# Designing a minibinder against Comamonas carbonic anhydrase

A tryptophan on a helix, with a tyrosine nearby, offers a broad aromatic surface at this site on carbonic anhydrase from Comamonas. The sequence shown may be a single domain of the protein.

Target: MPNLYDSLVEALRAHWKAHDNAYPSCIELTAADLQALNAERKLINDTMNFKQAEGWEDVFHGAKLQVGATSCLVLASGERVPVALVDAVSTS

Starting binder, 90 residues: SKKEARLAAMRAKLRNAMRIIEELRQLAKKKAAKKDSRKAMIKLRKLMFRAHDVLKAFRAGQNNLKILKKAEKMNKKLEKDLKKLKKSLQ

In silico complex, binder last:
Amino acid sequence: MPNLYDSLVEALRAHWKAHDNAYPSCIELTAADLQALNAERKLINDTMNFKQAEGWEDVFHGAKLQVGATSCLVLASGERVPVALVDAVSTS
Amino acid sequence: SKKEARLAAMRAKLRNAMRIIEELRQLAKKKAAKKDSRKAMIKLRKLMFRAHDVLKAFRAGQNNLKILKKAEKMNKKLEKDLKKLKKSLQ
Repeated sequence: MPNLYDSLVEALRAHWKAHDNAYPSCIELTAADLQALNAERKLINDTMNFKQAEGWEDVFHGAKLQVGATSCLVLASGERVPVALVDAVSTS
Repeated sequence: SKKEARLAAMRAKLRNAMRIIEELRQLAKKKAAKKDSRKAMIKLRKLMFRAHDVLKAFRAGQNNLKILKKAEKMNKKLEKDLKKLKKSLQ
């Protein structure tokens, strides 16, 4: 079952591939998603014994993390591309 | 146990790969004005996503030796490619 961390990595990878290797300038997440993401990252860091640089909570895979109203990738142009994350429950 | 030692060794190798990725990100950032920095950043981002694939495989391999062996092979190739990129940035 994919988790929020893996879901965000896949969204970044898909975006990067679809946009000719362009990389978002930052990632906006709702406060809840950001808290959940960094909690999961802390668990991974602790379990894997990864040492993290100061301020690690503010950067994810080379993109700045910021709180926003919706979860999206922010391009250098300022355009926002929505992302579907695992914690968004899908009803069928 | 031997399983625990193997897992600890792989964790250490992946930790080192992640450290090198961060080192190279900072180096490429400092060299942003140079002609080849965009190509290096593209290569680095590819390796970053491959490191995530190794992490995913390693976590899935905690209780599956076949998956753990795959993760180890993936990380060995990742380390090789990271060393190559590091030389090109120096």

All structures here are predictions, and every change in binding comes from a computational assessment of those structures rather than from measurement.

Binder helix 2 supplies most of the starting interface, running from target W16 and Y23, past target V9 and D6, to target I44, M48 and F50. Helix 1 also meets that last patch. Each mutant is built on and compared with the baseline, the best design so far.

## Mutant 1

E22K + A32V + V54T + L82F is a far poorer predicted binder than the starting design. None of the original residues touches the target consistently, yet the mutant has no reliable binding pose. The contacts do not explain this, though disturbed packing among the binder's own helices is possible.

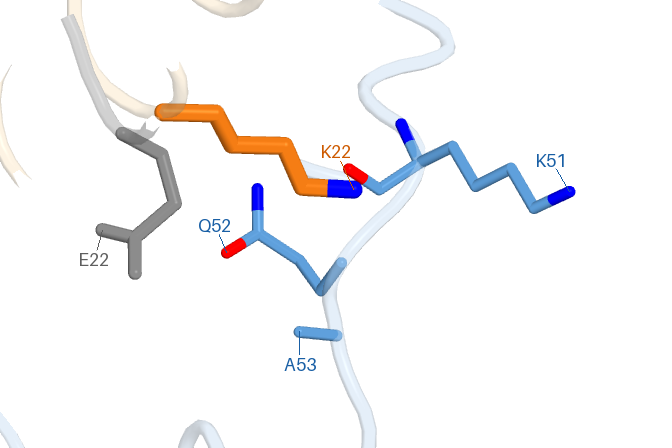
Binder E22K, overlaid on the baseline pose near target K51 and Q52, with the old side chain gray, the new one orange and target residues blue. These views use one predicted model apiece and draw its polar contacts as dashes; a bond that most other predictions lack is treated as absent in the text.

## Mutant 2

With I42W + R45A + K46R + L55H, the modelled interface deteriorates sharply, and the binder's placement becomes uncertain. In the baseline, binder I42, R45 and K46 surround target W16, while binder L55 lies against target Y5, I44, M48 and F50. Alanine may leave W16 less covered, and polar histidine may suit the hydrophobic patch poorly.

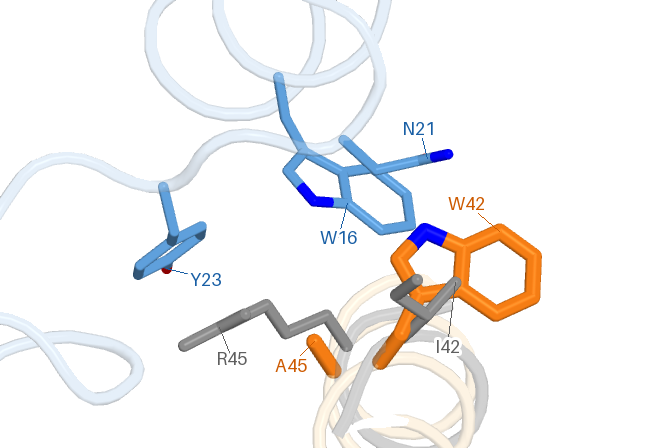
Binder I42W + R45A on the baseline pose, beside target W16, N21 and Y23.

## Mutant 3

R11K + K46G + F49Y + H52N gives a much poorer predicted binder, with no dependable pose. Binder F49 originally nestles among target V9, L12, R13, W16 and Y23, and binder H52 hydrogen-bonds to target D6. Altering both may upset the centre of the interface, although glycine could also destabilize helix 2.

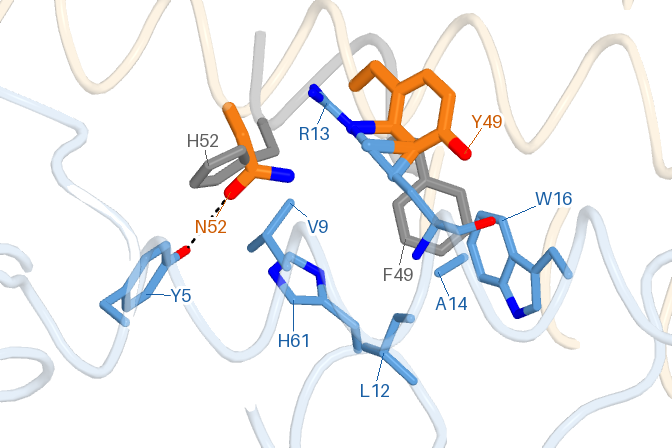
Binder F49Y + H52N among target Y5, V9, L12, R13 and W16.

## Mutant 4

The modelled interface deteriorates greatly with M18I + K46R + F49Y + F58Y. No convincing complex remains to show new contacts. Baseline M18 touches target F50, and both replaced phenylalanines meet largely nonpolar surfaces. Each tyrosine adds a hydroxyl that may be costly to bury without a hydrogen-bond partner.

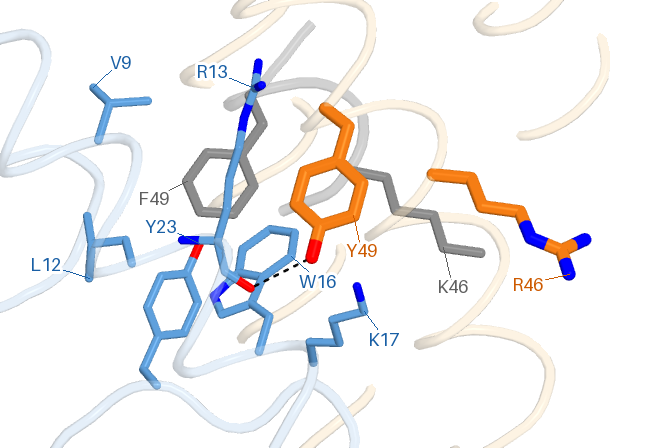
Binder F49Y + K46R near target V9, R13, W16, K17 and Y23.

## Mutant 5

R11Y + R45V + K56E is a far poorer predicted binder and cannot be placed with confidence. Baseline K56 rests against target D6, so glutamate there could bring two negative charges together. Valine is probably also too short to cover target W16 and Y23 as binder R45 does.

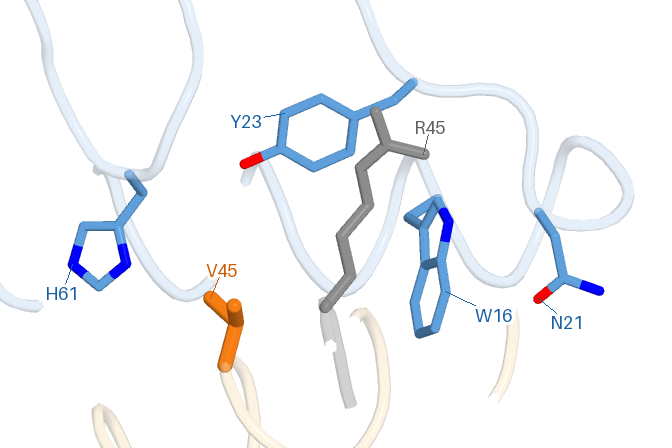
Binder R45V overlaid on the baseline pose, with target W16, N21, Y23 and H61.

## Mutant 6

After R38K + D53N + L55A, the modelled interface deteriorates severely, leaving no clear pose. Binder D53 sits near the like charge of target E10 but forms a salt bridge with target R13, so neutral asparagine would remove attraction along with repulsion. Alanine also lacks most of binder L55's hydrophobic surface, and either loss could matter.

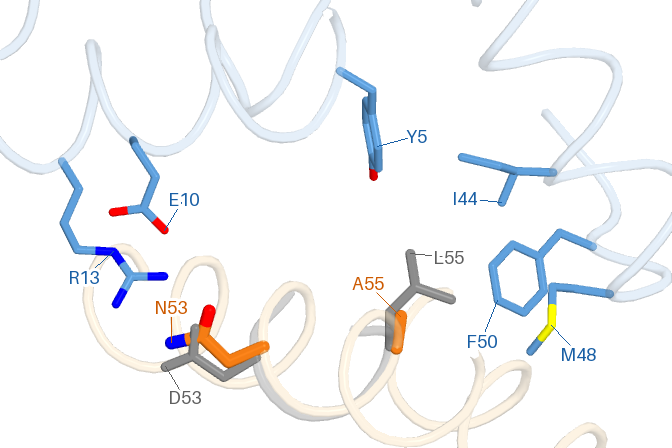
Binder L55A + D53N on the baseline pose, facing target E10, R13, I44, M48 and F50.

## Mutant 7

R11Y + R15Y + R45W is a poorer predicted binder. In a shifted pose, binder W45 keeps the arginine's contacts with target W16 and Y23 and adds target H61 and G62. Binder Y11 loses target M48, and position 15 moves from target F50 to I44.

Elsewhere, binder A12 and N16 pick up target M48 and F50, respectively, but binder L14 and M18 leave F50, and binder F49 loses target V9. The rearrangement may cost more than the larger ring gains.

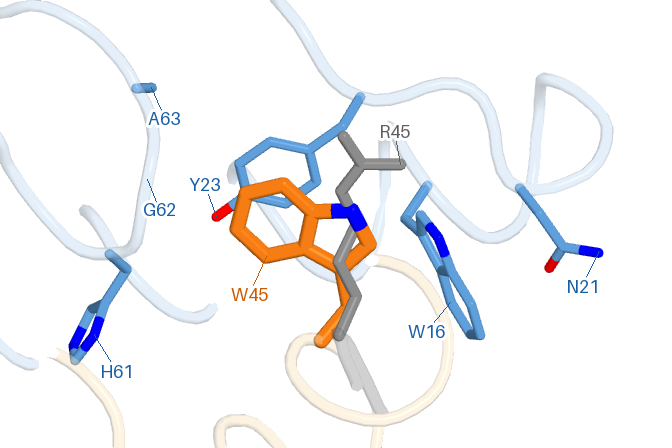
Binder R45W beside target W16, Y23, H61 and G62.

## Mutant 8

R45K + M48Q + F49Y + R59E makes a much poorer predicted binder, so the starting design remains the baseline. The mutant's pose is unresolved. Baseline M48 touches target H61, and baseline R59 touches target I44. Changing polarity and charge there may compound the effect of a hydroxyl at binder position 49.

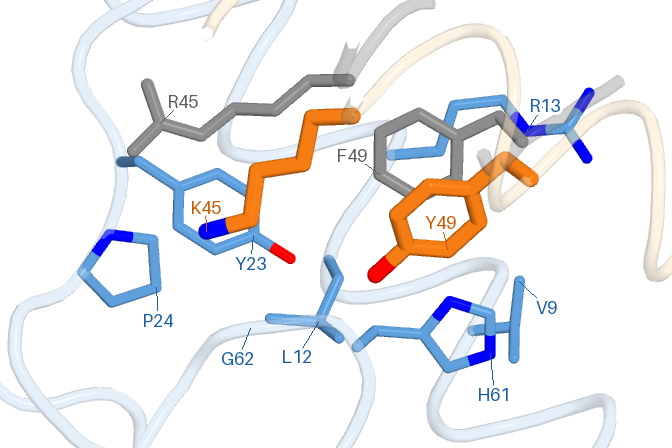
Binder F49Y + R45K superimposed on the baseline pose, near target V9, R13, Y23 and H61.

## Mutant 9

With E22Q + R45Y + K46E + I67G, the modelled interface improves. Binder Y45 meets target W16 and Y23 as the arginine did, and its flat ring plausibly fits these aromatic neighbours better. Binder E46 only grazes target W16, where lysine had packed, while binder R38 gains a hydrogen bond to the backbone of target D20.

Binder positions 22 and 67 make no lasting target contact before or after. No single substitution can take the credit, and all four pass into the new baseline.

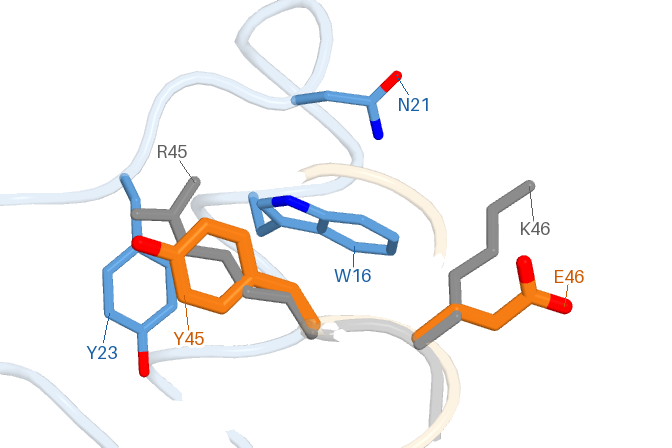
Binder R45Y + K46E next to target W16, N21 and Y23.

## Mutant 10

I42V + Y45W + F49L + R59V is a far poorer predicted binder than the new baseline, and it yields no trustworthy pose. Binder I42, Y45 and F49 all lean on target W16. Shrinking two and enlarging the third may spoil their joint fit, and leucine cannot reproduce phenylalanine's aromatic face.

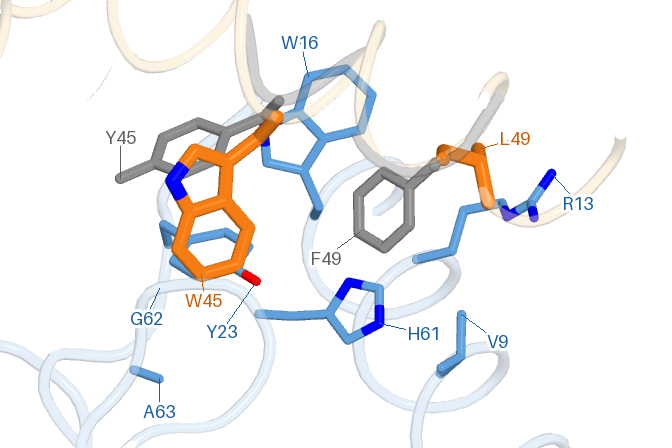
Binder F49L + Y45W on the baseline pose, with target V9, R13, W16, Y23 and H61.

## Mutant 11

The modelled interface deteriorates markedly with Y45H + M48R + R59N, and the binding arrangement is uncertain. Histidine offers target W16 and Y23 a smaller, more polar ring than tyrosine. Arginine puts a charge where binder M48 meets target H61, perhaps disrupting that packing too.

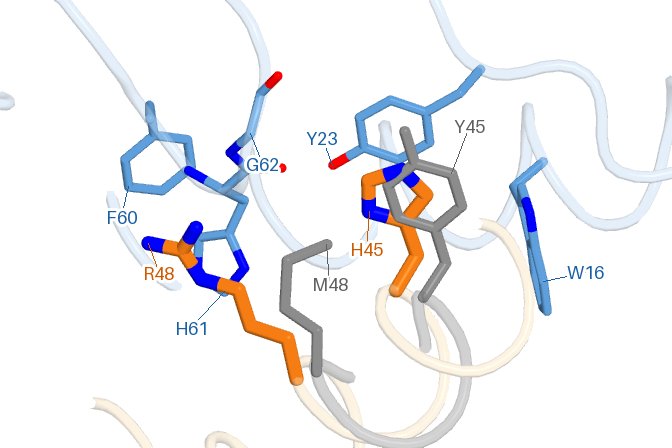
Binder Y45H + M48R overlaid on the baseline pose, beside target W16, Y23 and H61.

## Mutant 12

M18I + H52M + K56Y produces a much poorer predicted binder that lacks a reliable pose. Baseline H52 and K56 both contact target D6. Methionine cannot donate histidine's hydrogen bond and tyrosine has no positive charge, so this acidic spot may be left without suitable partners.

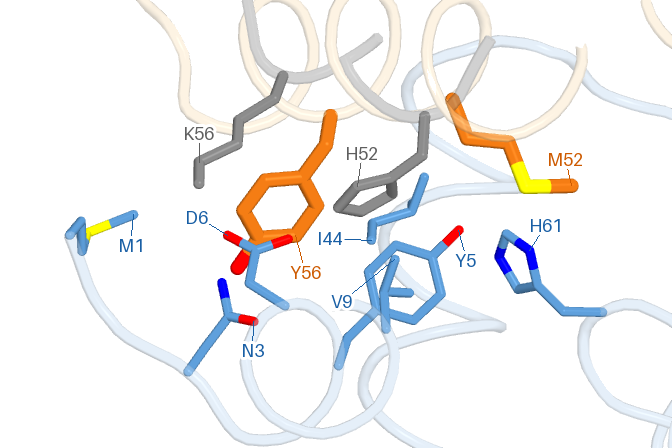
Binder H52M + K56Y on the baseline pose, near target N3, Y5, D6 and V9.

## Mutant 13

K3R + I21T + K86L is a better predicted binder and becomes the baseline. None of these positions steadily touches the target in either design, but contacts along helix 1 change. Binder R15 and M18 gain target M48, and binder R19 gains target N49.

In exchange, binder R11 leaves target M48, binder L14 leaves target F50, and binder R15 loses a hydrogen bond to the backbone of target N49. The benefit seems indirect, perhaps arising from how the helices settle together, and the contacts do not reveal which substitution is responsible.

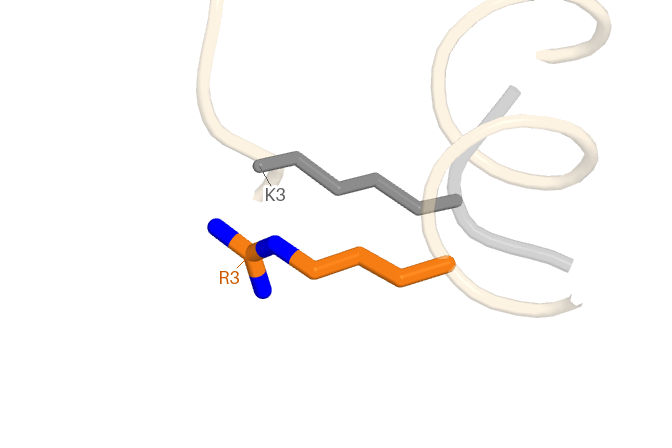
Binder K3R, with the old binder laid onto the new pose and no target residue near enough to draw.

## Mutant 14

With M18F + I42H + H52M + R59N, the modelled interface deteriorates steeply, and no pose stands out. In this baseline, binder R59 forms a salt bridge with target E40, while binder H52 still hydrogen-bonds to target D6. Both interactions are probably forfeited, and a rigid ring may fit target M48 and F50 less well than flexible binder M18.

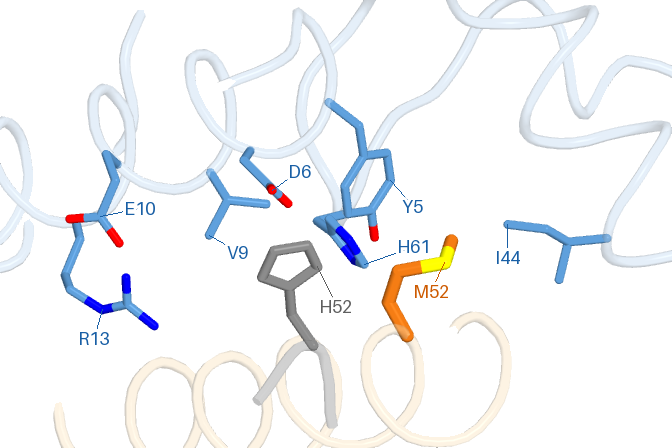
Binder H52M among target Y5, D6, V9 and E10.

## Mutant 15

M18F + Y45V + D53W + K56Y is a far poorer predicted binder, with no credible placement on the target. The substitutions remove the charges behind the salt bridges from binder D53 to target R13 and from binder K56 to target E10. Losing the ring beside target W16 and Y23 may add to the cost.

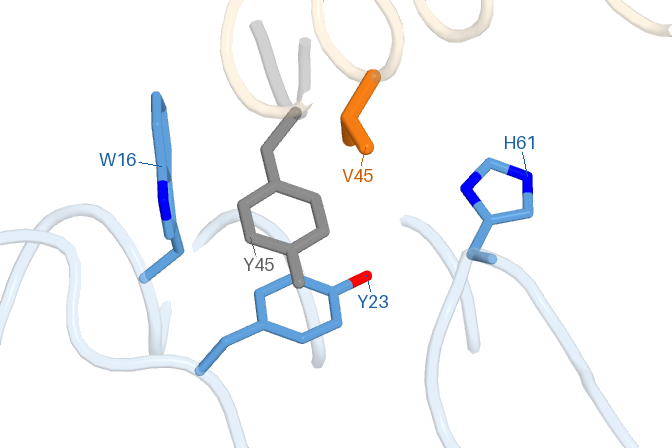
Binder Y45V superimposed on the baseline pose, with target W16, Y23 and H61.

## Mutant 16

The modelled interface deteriorates greatly with L55I + K56R + F58W + R59P. In a shifted pose, binder I55 keeps target I44 and trades target Y5 for M48 and F50. Binder R56 forms a salt bridge with target D6 instead of E10, and binder W58 retains target M48.

Binder P59 loses the salt bridge to target E40 and may distort helix 2. Despite some new contacts elsewhere, binder R19 and Q22 also lose interactions with the target's N49 to K51 loop.

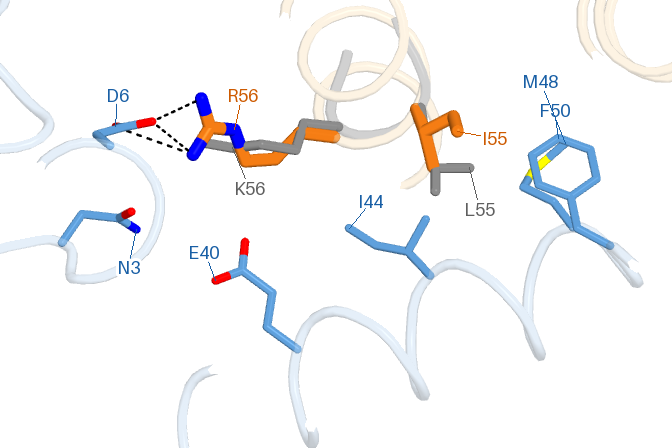
Binder L55I + K56R near target D6, E40, I44, M48 and F50, with the old binder laid onto the new pose.

## Mutant 17

E46K + F49W + R59N gives a much poorer predicted binder whose pose is undetermined. Tryptophan may be too large for the space binder F49 fills between target V9 and W16. Asparagine also cannot keep the salt bridge to target E40, so the cause is not isolated.

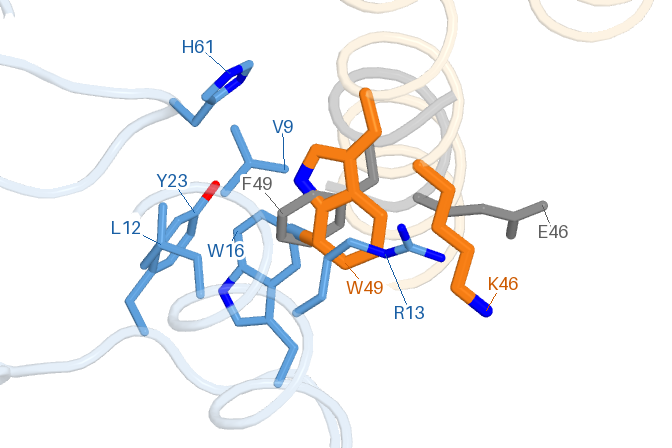
Binder F49W + E46K beside target V9, L12, R13, W16 and Y23.

## The resulting design

Mutant 13 is the best design overall and a far better predicted binder than the start. It carries K3R + I21T + E22Q + R45Y + K46E + I67G + K86L, and its interface is modelled with confidence.

Final binder: SKREARLAAMRAKLRNAMRITQELRQLAKKKAAKKDSRKAMIKLYELMFRAHDVLKAFRAGQNNLKGLKKAEKMNKKLEKDLKKLLKSLQ

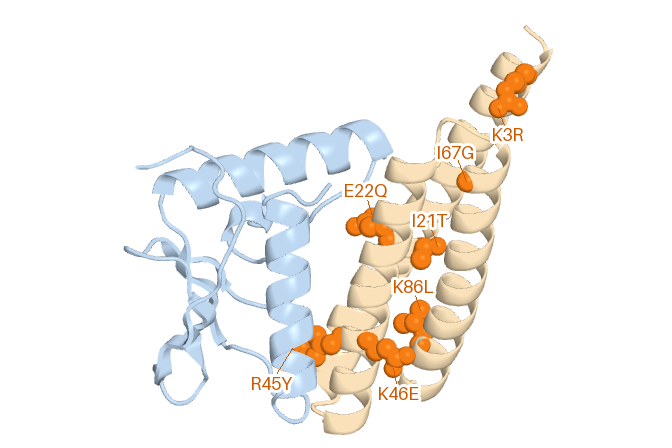
The whole final complex, with the target pale blue, the binder pale orange and side chains that differ from the start as orange spheres.

## What this target wants from a binder

The predictions favor a helix with an aromatic centre. Binder F49 sits among target V9, L12, R13, W16 and Y23, with binder Y45 and aliphatic I42 covering more of W16. Hydrophobic binder M18, L55 and F58 together cover target Y5, I44, M48 and F50, and binder M48 meets target H61.

Around this core, the predictions favor matched polar partners: binder H52 for target D6, and salt bridges from binder R38, D53, K56 and R59 to target D20, R13, E10 and E40, respectively. Long polar side chains at binder R19 and Q22 engage the target's N49 to K51 loop.

The changes to avoid, on these predictions, are replacing binder F49, even with another aromatic residue, swapping out binder L55, and removing the partners of the target's charged residues. Because every mutant combines substitutions, these preferences remain inferences. Positions away from the interface also deserve care, since changing them can move predicted binding in either direction.